# Shaping a minibinder against a GTP-binding protein

The target is a GTP-binding protein, possibly just one domain of it. The site combines an N-terminal loop with helical surfaces that mix charged side chains and leucines.

Target sequence: MSLEKHDLIHELPESKEAIHLLKTNSTHFAKLFDEYHEVDHAVHRVETGAENTSDEYLENLKKKRLNLKDQLFSMIREYEASTAS

Starting binder, 86 residues: GLILAIITYLALDREIRRLSREAWGLERQEDEAFRRQQAVPEGSPEARRYQREARRLERRIRRIYHRVMRLIELRDRAEAIIIALA

Here is the predicted structure of the unmutated complex.
């Protein structure tokens, strides 16, 4: 059994519908979402001891994950604002 | 027996969830340190302080996840016993 994931749905449970719709209707969102997931998995492989890497490499992965998360959150919020009005 | 395995499973599951929430909280603090590091000049004393803070948080996060993985192994063993006896 794998480590429980802390994905975007856990951080924005109220945005579950928006995330689903964006994943199925925006190739750009889907690509960023997949990239976030891949980077997050890479971070967790290092943090759980499954992989070994330099401190600098791990820090760069975490900064990339943060940047992707910020982009995804911005797209979700923009989508919800456009559909709420 | 079955009852003991169920109690063990539930206790491990609860601890795994508690530790995971702690790690997620530390990850948010680490993200904030990265944001602050990026908001100041590269190589500045402020940037180095934020980098050190992020590294301290990373070590705490790593220790938590190492423990969580061990607890998951134990929980999986308890689950196997439950399945075998149920």
């Amino acid at each position: 059994m794998s480590l429980e994931k802390h994905d975007l749905i856990h951080e924005l449970p109220e945005s579950k519908e928006a995330i689903h719709l964006l994943k199925t209707n925006s190739t750009h969102f889907a690509k960023l979402f997949d990239e976030y997931h891949e980077v997050d998995h890479a971070v967790h492989r290092v943090e759980t001891g499954a992989e070994n890497t330099s401190d600098e490499y791990l820090e760069n992965l975490k900064k990339k994950r943060l940047n992707l998360k910020d982009q995804l959150f911005s797209m979700i919020r923009e989508y919800e604002a456009s559909t709420a009005s | 027996g079955l009852i003991l395995a169920i109690i063990t499973y539930l206790a491990l599951d609860r601890e795994i969830r508690r530790l995971s929430r702690e790690a997620w909280g530390l990850e948010r603090q680490e993200d904030e340190a990265f944001r602050r590091q990026q908001a100041v000049p590269e190589g500045s004393p402020e940037a180095r302080r934020y980098q050190r803070e992020a590294r301290r948080l990373e070590r705490r996060i790593r220790r938590i996840y190492h423990r969580v993985m061990r607890l998951i192994e134990l929980r999986d063993r308890a689950e196997a016993i439950i399945i075998a006896l149920a």

All structures here are computer models, and binding effects are predicted from them rather than measured. Each step alters the current lead, the best design so far. Residues are the binder's unless marked as the target's.

## p.Arg28Leu and p.Ile61Ala

Problem: Arg28 has no steady contact, and Ile61 grazes target Glu47. What do leucine and alanine do here?

Solution: They are predicted to destabilize the complex severely, leaving no reliable pose. The sparse original contacts do not explain this.

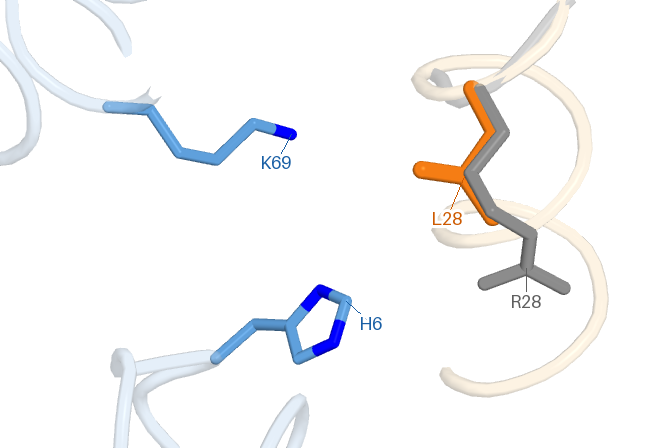
p.Arg28Leu overlaid on the lead's pose near target His6 and Lys69, with the old side chain gray, the new orange and target residues blue. These views use one predicted model apiece and draw its polar contacts as dashes; the text follows the consensus of the predictions, so the two can differ.

## p.Gln51Lys and p.Ile61His

Problem: Gln51 hydrogen-bonds to target Glu59, while Ile61 brushes target Glu47. How do lysine and histidine compare?

Solution: Predicted stability is about the same, so the lead stays. Lys51 forms a salt bridge with target Glu56, perhaps merely trading one polar link for another. His61 remains peripheral.

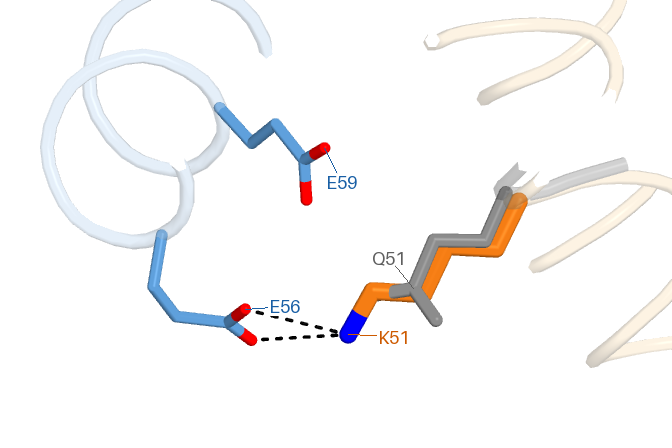
p.Gln51Lys with target Glu56 and Glu59.

## p.Phe34Ser and p.Gln38Asp

Problem: Phe34 rests against target Lys62 and Lys63, and Gln38 skims the latter. What follows from serine and aspartate?

Solution: A large destabilization is predicted, with no dependable pose. Serine may be unable to cover the lysines' hydrocarbon stems as the ring does, though Asp38 could contribute.

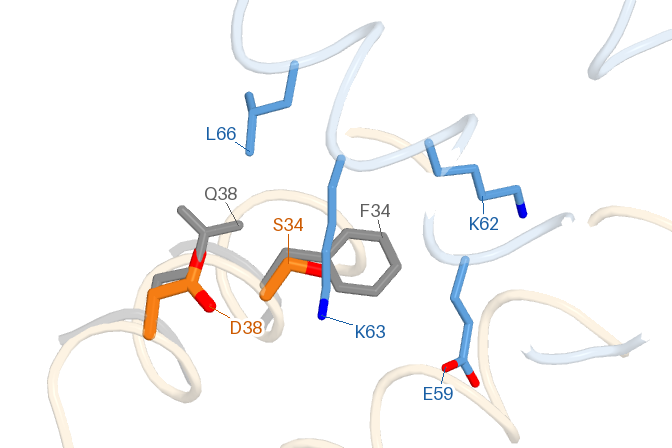
p.Phe34Ser and p.Gln38Asp overlaid on the lead's pose, with target Lys62 and Lys63.

## p.Arg55Ala, p.Ile61Met and p.Met69His

Problem: Arg55 salt-bridges target Glu59, Ile61 grazes target Glu47, and Met69 contacts target Leu3 and Thr48. How does this trio of replacements fare?

Solution: It is predicted to destabilize the complex, and the pose is uncertain. Losing a charge pair or a flexible nonpolar contact could be responsible.

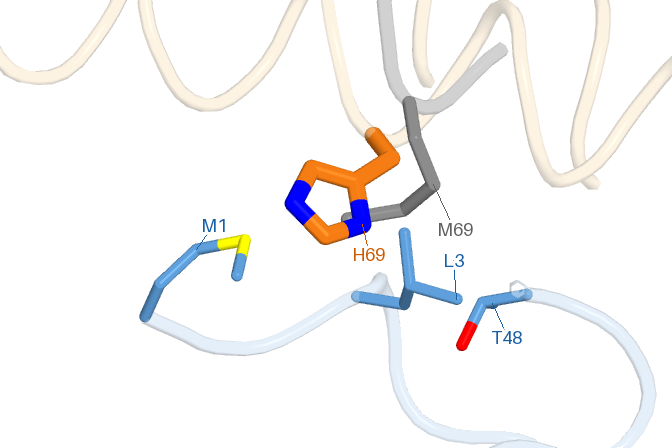
p.Met69His with target Met1, Leu3 and Thr48.

## p.Arg35Tyr and p.Arg62Asp

Problem: Arg35 lies on target Leu66 and salt-bridges target Asp70; Arg62 lies against target Glu47. What happens with tyrosine and aspartate?

Solution: Predicted stability falls sharply, and no trustworthy pose emerges. Both replacements remove positive charge near target acids, and Asp62 may add repulsion.

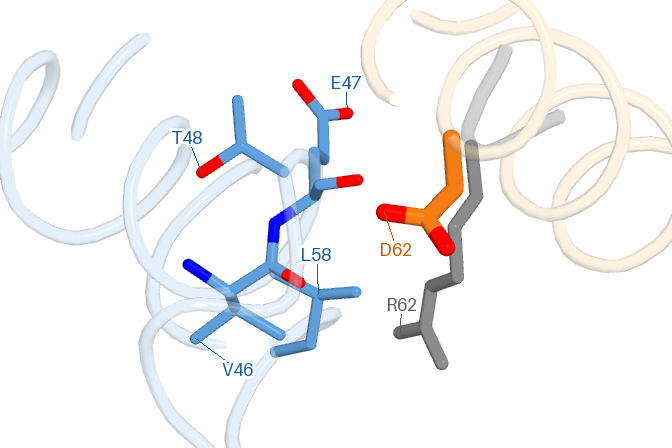
p.Arg62Asp overlaid on the lead's pose near target Glu47 and Leu58.

## p.Arg35Lys and p.Gln37Met

Problem: Arg35 engages target Leu66 and Asp70, and Gln37 hydrogen-bonds to target Lys63. What do lysine and methionine bring?

Solution: The pair is predicted to destabilize the complex greatly, without a convincing pose. Lysine keeps the charge, so arginine's shape or the Gln37 hydrogen bond may matter.

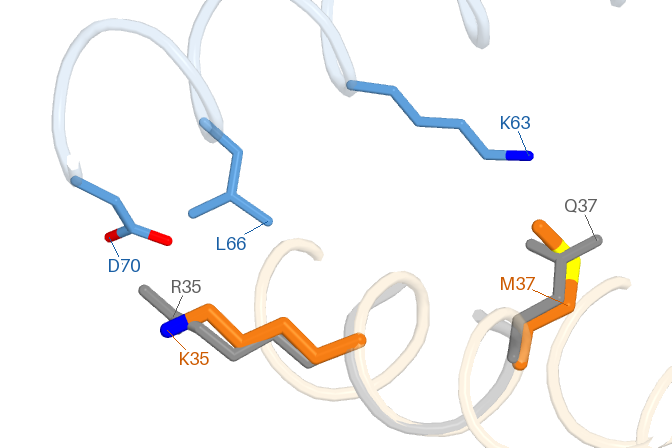
p.Arg35Lys and p.Gln37Met overlaid on the lead's pose, with target Lys63, Leu66 and Asp70.

## p.Phe34Lys, p.Ile61Lys and p.Glu79Gln

Problem: Phe34 covers target Lys62 and Lys63, Ile61 brushes target Glu47, and Glu79 has no lasting contact. What is the combined effect?

Solution: The complex is predicted to be far less stable, its pose unresolved. Lys34 would put positive charge beside two target lysines, one plausible cause.

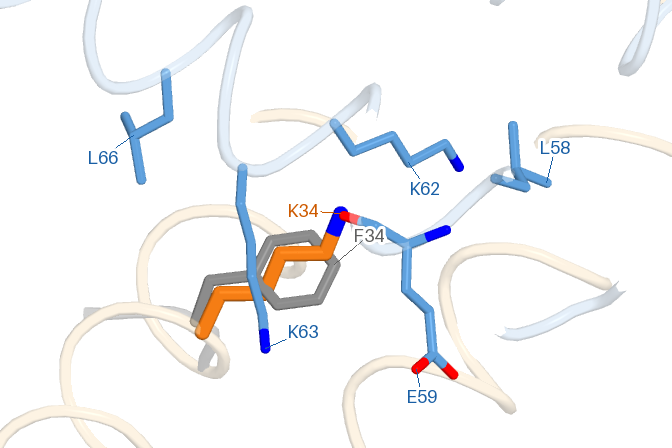
p.Phe34Lys overlaid on the lead's pose, with target Lys62 and Lys63.

## p.Glu30Ile, p.Arg55Gln and p.Arg75Lys

Problem: Glu30 salt-bridges target Lys62 but sits near like-charged target Glu47. Arg55 pairs with target Glu59, and Arg75 skims target Met1. How does replacing all three turn out?

Solution: Strong destabilization is predicted, with no reliable pose. Giving up two salt bridges probably outweighs any relief from repulsion.

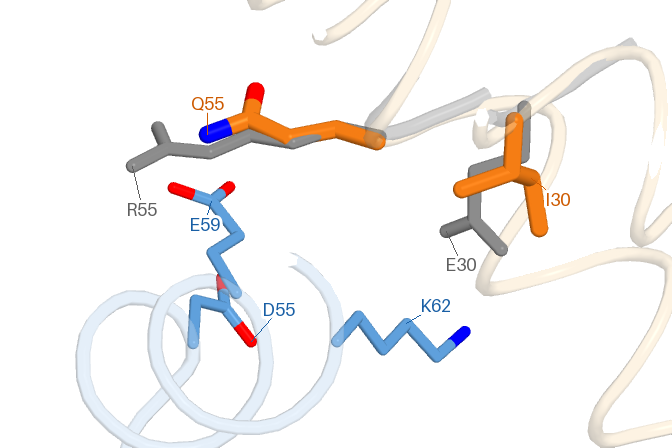
p.Glu30Ile and p.Arg55Gln overlaid on the lead's pose, with target Glu59 and Lys62.

## p.Arg28Tyr and p.Glu58Asn

Problem: Arg28 lacks a steady partner, and Glu58 leans on target Leu58. What do tyrosine and asparagine do?

Solution: Together they are predicted to stabilize the complex, and both enter the current lead. Asn58 hydrogen-bonds to target Lys62, while Tyr28 shows no steady contact here. A neutral amide may suit the nearby target acids better, but neither replacement is tested alone.

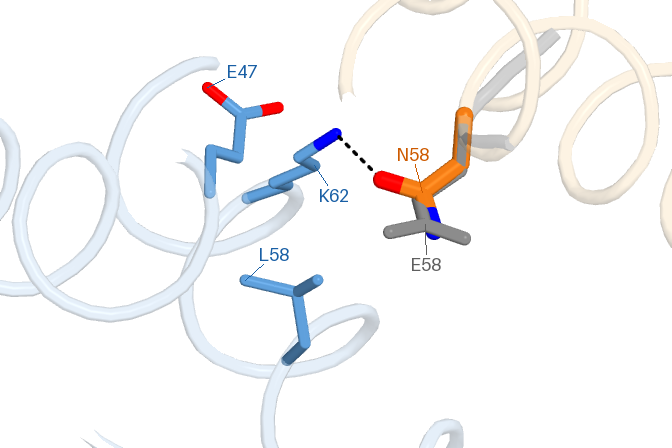
p.Glu58Asn with target Glu47, Leu58 and Lys62.

## p.Phe34Gln, p.Asn58Val and p.Asp76Val

Problem: Phe34 lies across target Lys62 and Lys63, Asn58 hydrogen-bonds to the former, and Asp76 touches target Met1. What comes of glutamine and two valines?

Solution: They are predicted to destabilize the complex heavily, and the pose becomes uncertain. Losing both the ring and the hydrogen bond may loosen the hold on target Lys62.

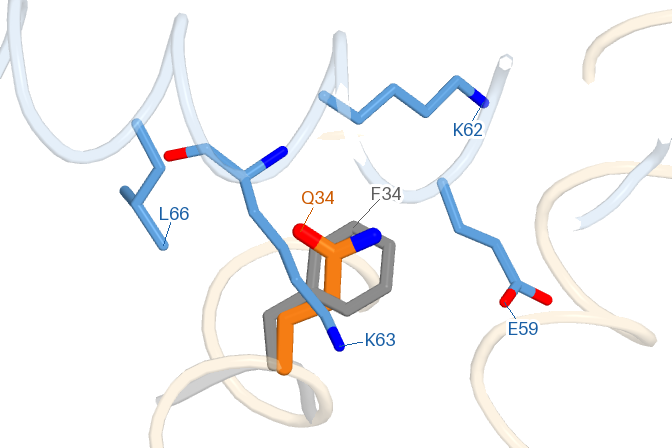
p.Phe34Gln overlaid on the lead's pose, with target Lys62 and Lys63.

## p.Arg35Asn and p.Met69Tyr

Problem: Arg35 reaches target Leu66 and Asp70; Met69 spans target Leu3 and Thr48. How do asparagine and tyrosine compare?

Solution: Predicted stability drops steeply. Asn35, probably too short, only grazes its partners. Tyr69 keeps target Thr48 but loses target Leu3, and Ile72 leaves target Met1.

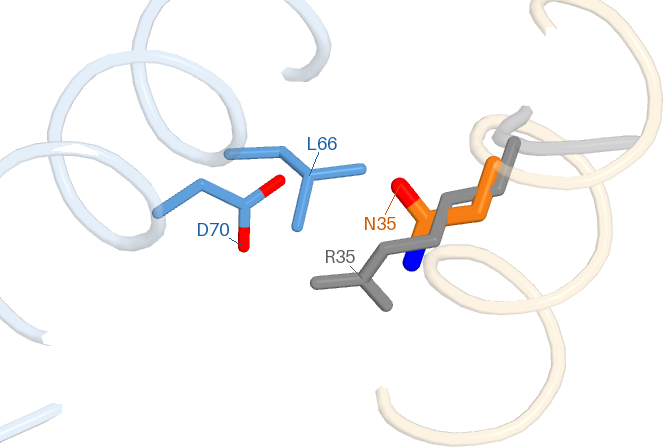
p.Arg35Asn with target Leu66 and Asp70.

## p.Arg35Leu and p.Gln38Asn

Problem: Arg35 contacts target Leu66 and Asp70, while Gln38 brushes target Lys63. What changes with leucine and asparagine?

Solution: This step is predicted to destabilize the complex. Leu35 still rests on target Leu66, Asn38 has no steady contact, and Glu27 gains target His6. The missing salt bridge at position 35 is a likely cost.

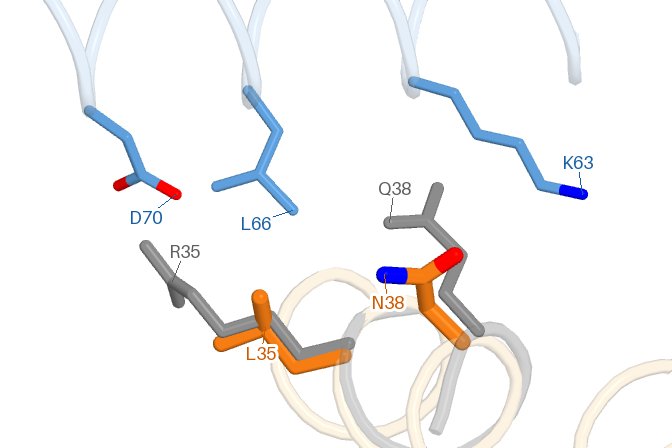
p.Arg35Leu and p.Gln38Asn with target Lys63, Leu66 and Asp70.

## p.Ser20Ala and p.Glu27Met

Problem: Ser20 has no steady contact, and Glu27 sits near like-charged target Glu47. What do alanine and methionine bring?

Solution: A more stable complex is predicted, and both are carried forward. Met27 nestles against target His6 and Arg65, apparently exchanging repulsion for packing. Ala20 makes no steady contact but may favor the helix.

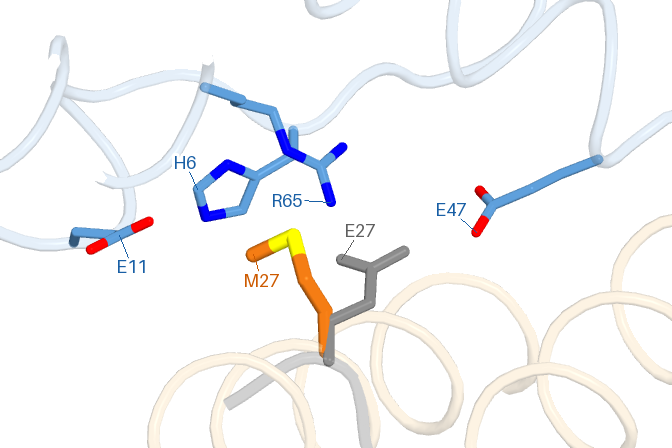
p.Glu27Met with target His6, Glu47 and Arg65.

## p.Gln51His, p.Arg70Pro and p.Ile72Val

Problem: Gln51 hydrogen-bonds to target Glu59, Arg70 has no steady partner, and Ile72 touches target Leu3. How do histidine, proline and valine fare?

Solution: The three are predicted to stabilize the complex and join the current lead. His51 and Val72 keep the old contacts. Ile61 now rests on target Glu47, Arg62 salt-bridges target Asp55, and Arg55 stops packing against target Glu59. Pro70 has no steady contact; proline can bend a helix and might explain these shifts, but its role is not isolated.

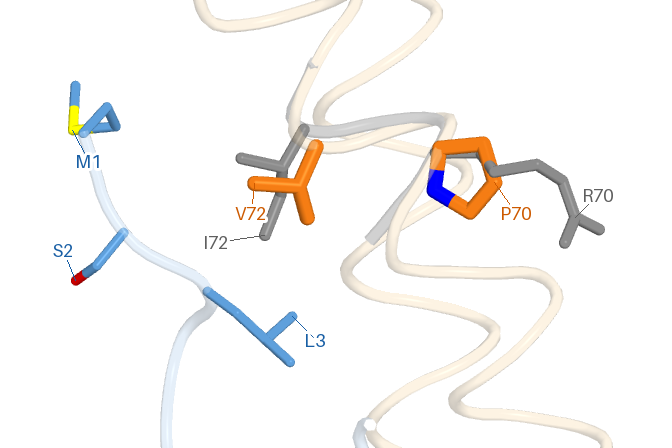
p.Ile72Val and p.Arg70Pro with target Met1, Ser2 and Leu3.

## p.Ile16Thr and p.His51Arg

Problem: Ile16 skims target Leu3, and His51 hydrogen-bonds to target Glu59. What follows from threonine and arginine?

Solution: Predicted stability barely moves, and neither is kept. Thr16 stays marginal, while Arg51 salt-bridges target Glu59, suggesting that this position accepts various polar partners.

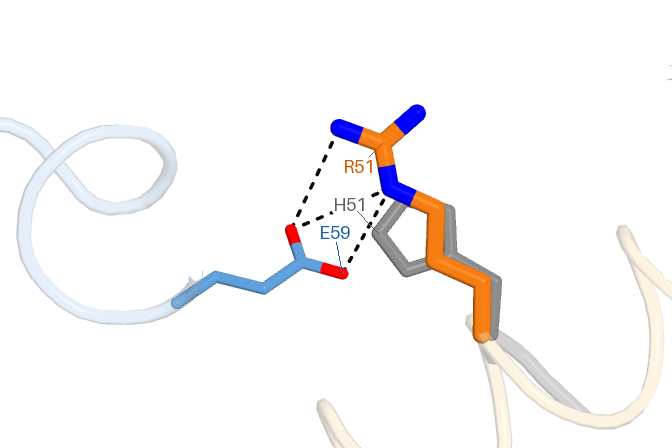
p.His51Arg with target Glu59.

## p.Glu22Gln and p.His66Arg

Problem: Neither Glu22 nor His66 steadily touches the target in the current lead. What do glutamine and arginine do?

Solution: The prediction is essentially unchanged, so the lead stands. Neither new side chain finds a steady partner, which probably explains the indifference.

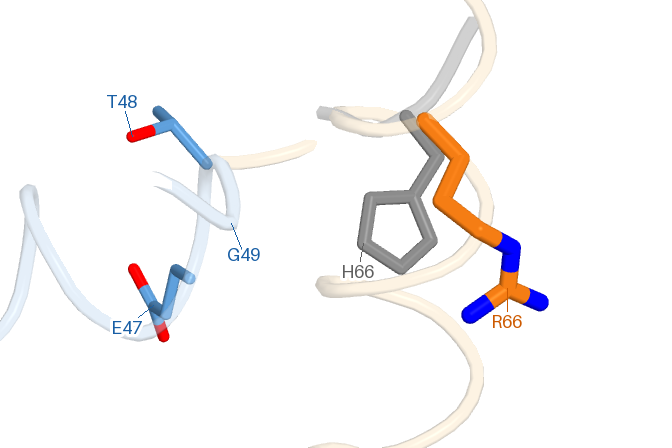
p.His66Arg with target Glu47, Thr48 and Gly49.

## The resulting design

The best design carries p.Ser20Ala, p.Glu27Met, p.Arg28Tyr, p.Gln51His, p.Glu58Asn, p.Arg70Pro and p.Ile72Val. It is predicted to form a far more stable complex than the start, with a confidently modelled interface.

Final sequence: GLILAIITYLALDREIRRLAREAWGLMYQEDEAFRRQQAVPEGSPEARRYHREARRLNRRIRRIYHRVMPLVELRDRAEAIIIALA

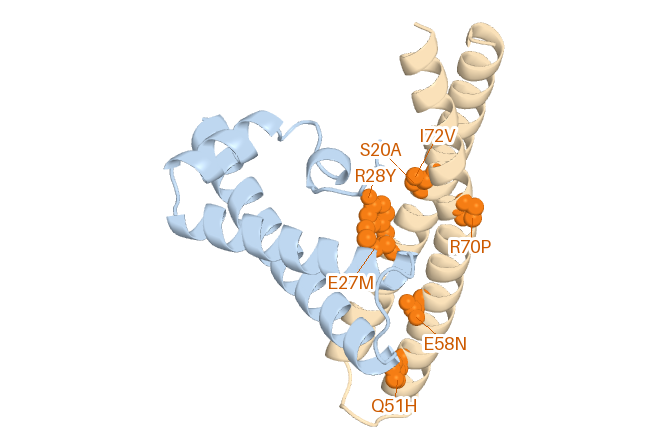
The final complex, with the target pale blue, the binder pale orange and side chains differing from the start as orange spheres.

## What this target wants from a binder

On the first helix, the predictions favor aromatic Phe34 over target Lys62 and Lys63, and long, positive Arg35 across target Leu66 to Asp70. Acidic Glu30 and Asp31 pair with target Lys62 and Lys69, respectively. Bulky, uncharged Trp24, Met27 and Tyr28 gather around target His6, with Tyr28 hydrogen-bonding to it in the final model.

On the second helix, they favor hydrogen-bonding side chains at 51 and 58, facing target Glu59 and Lys62, and positive Arg62 near target Glu47 and Asp55. Tyr65, Val68, Met69 and Val72 supply nonpolar cover around target Leu3 and Thr48.

The predictions argue against replacing Phe34 or Arg35, dropping salt bridges, or placing acids near target Glu47. Since every step combines replacements, these preferences remain inferences.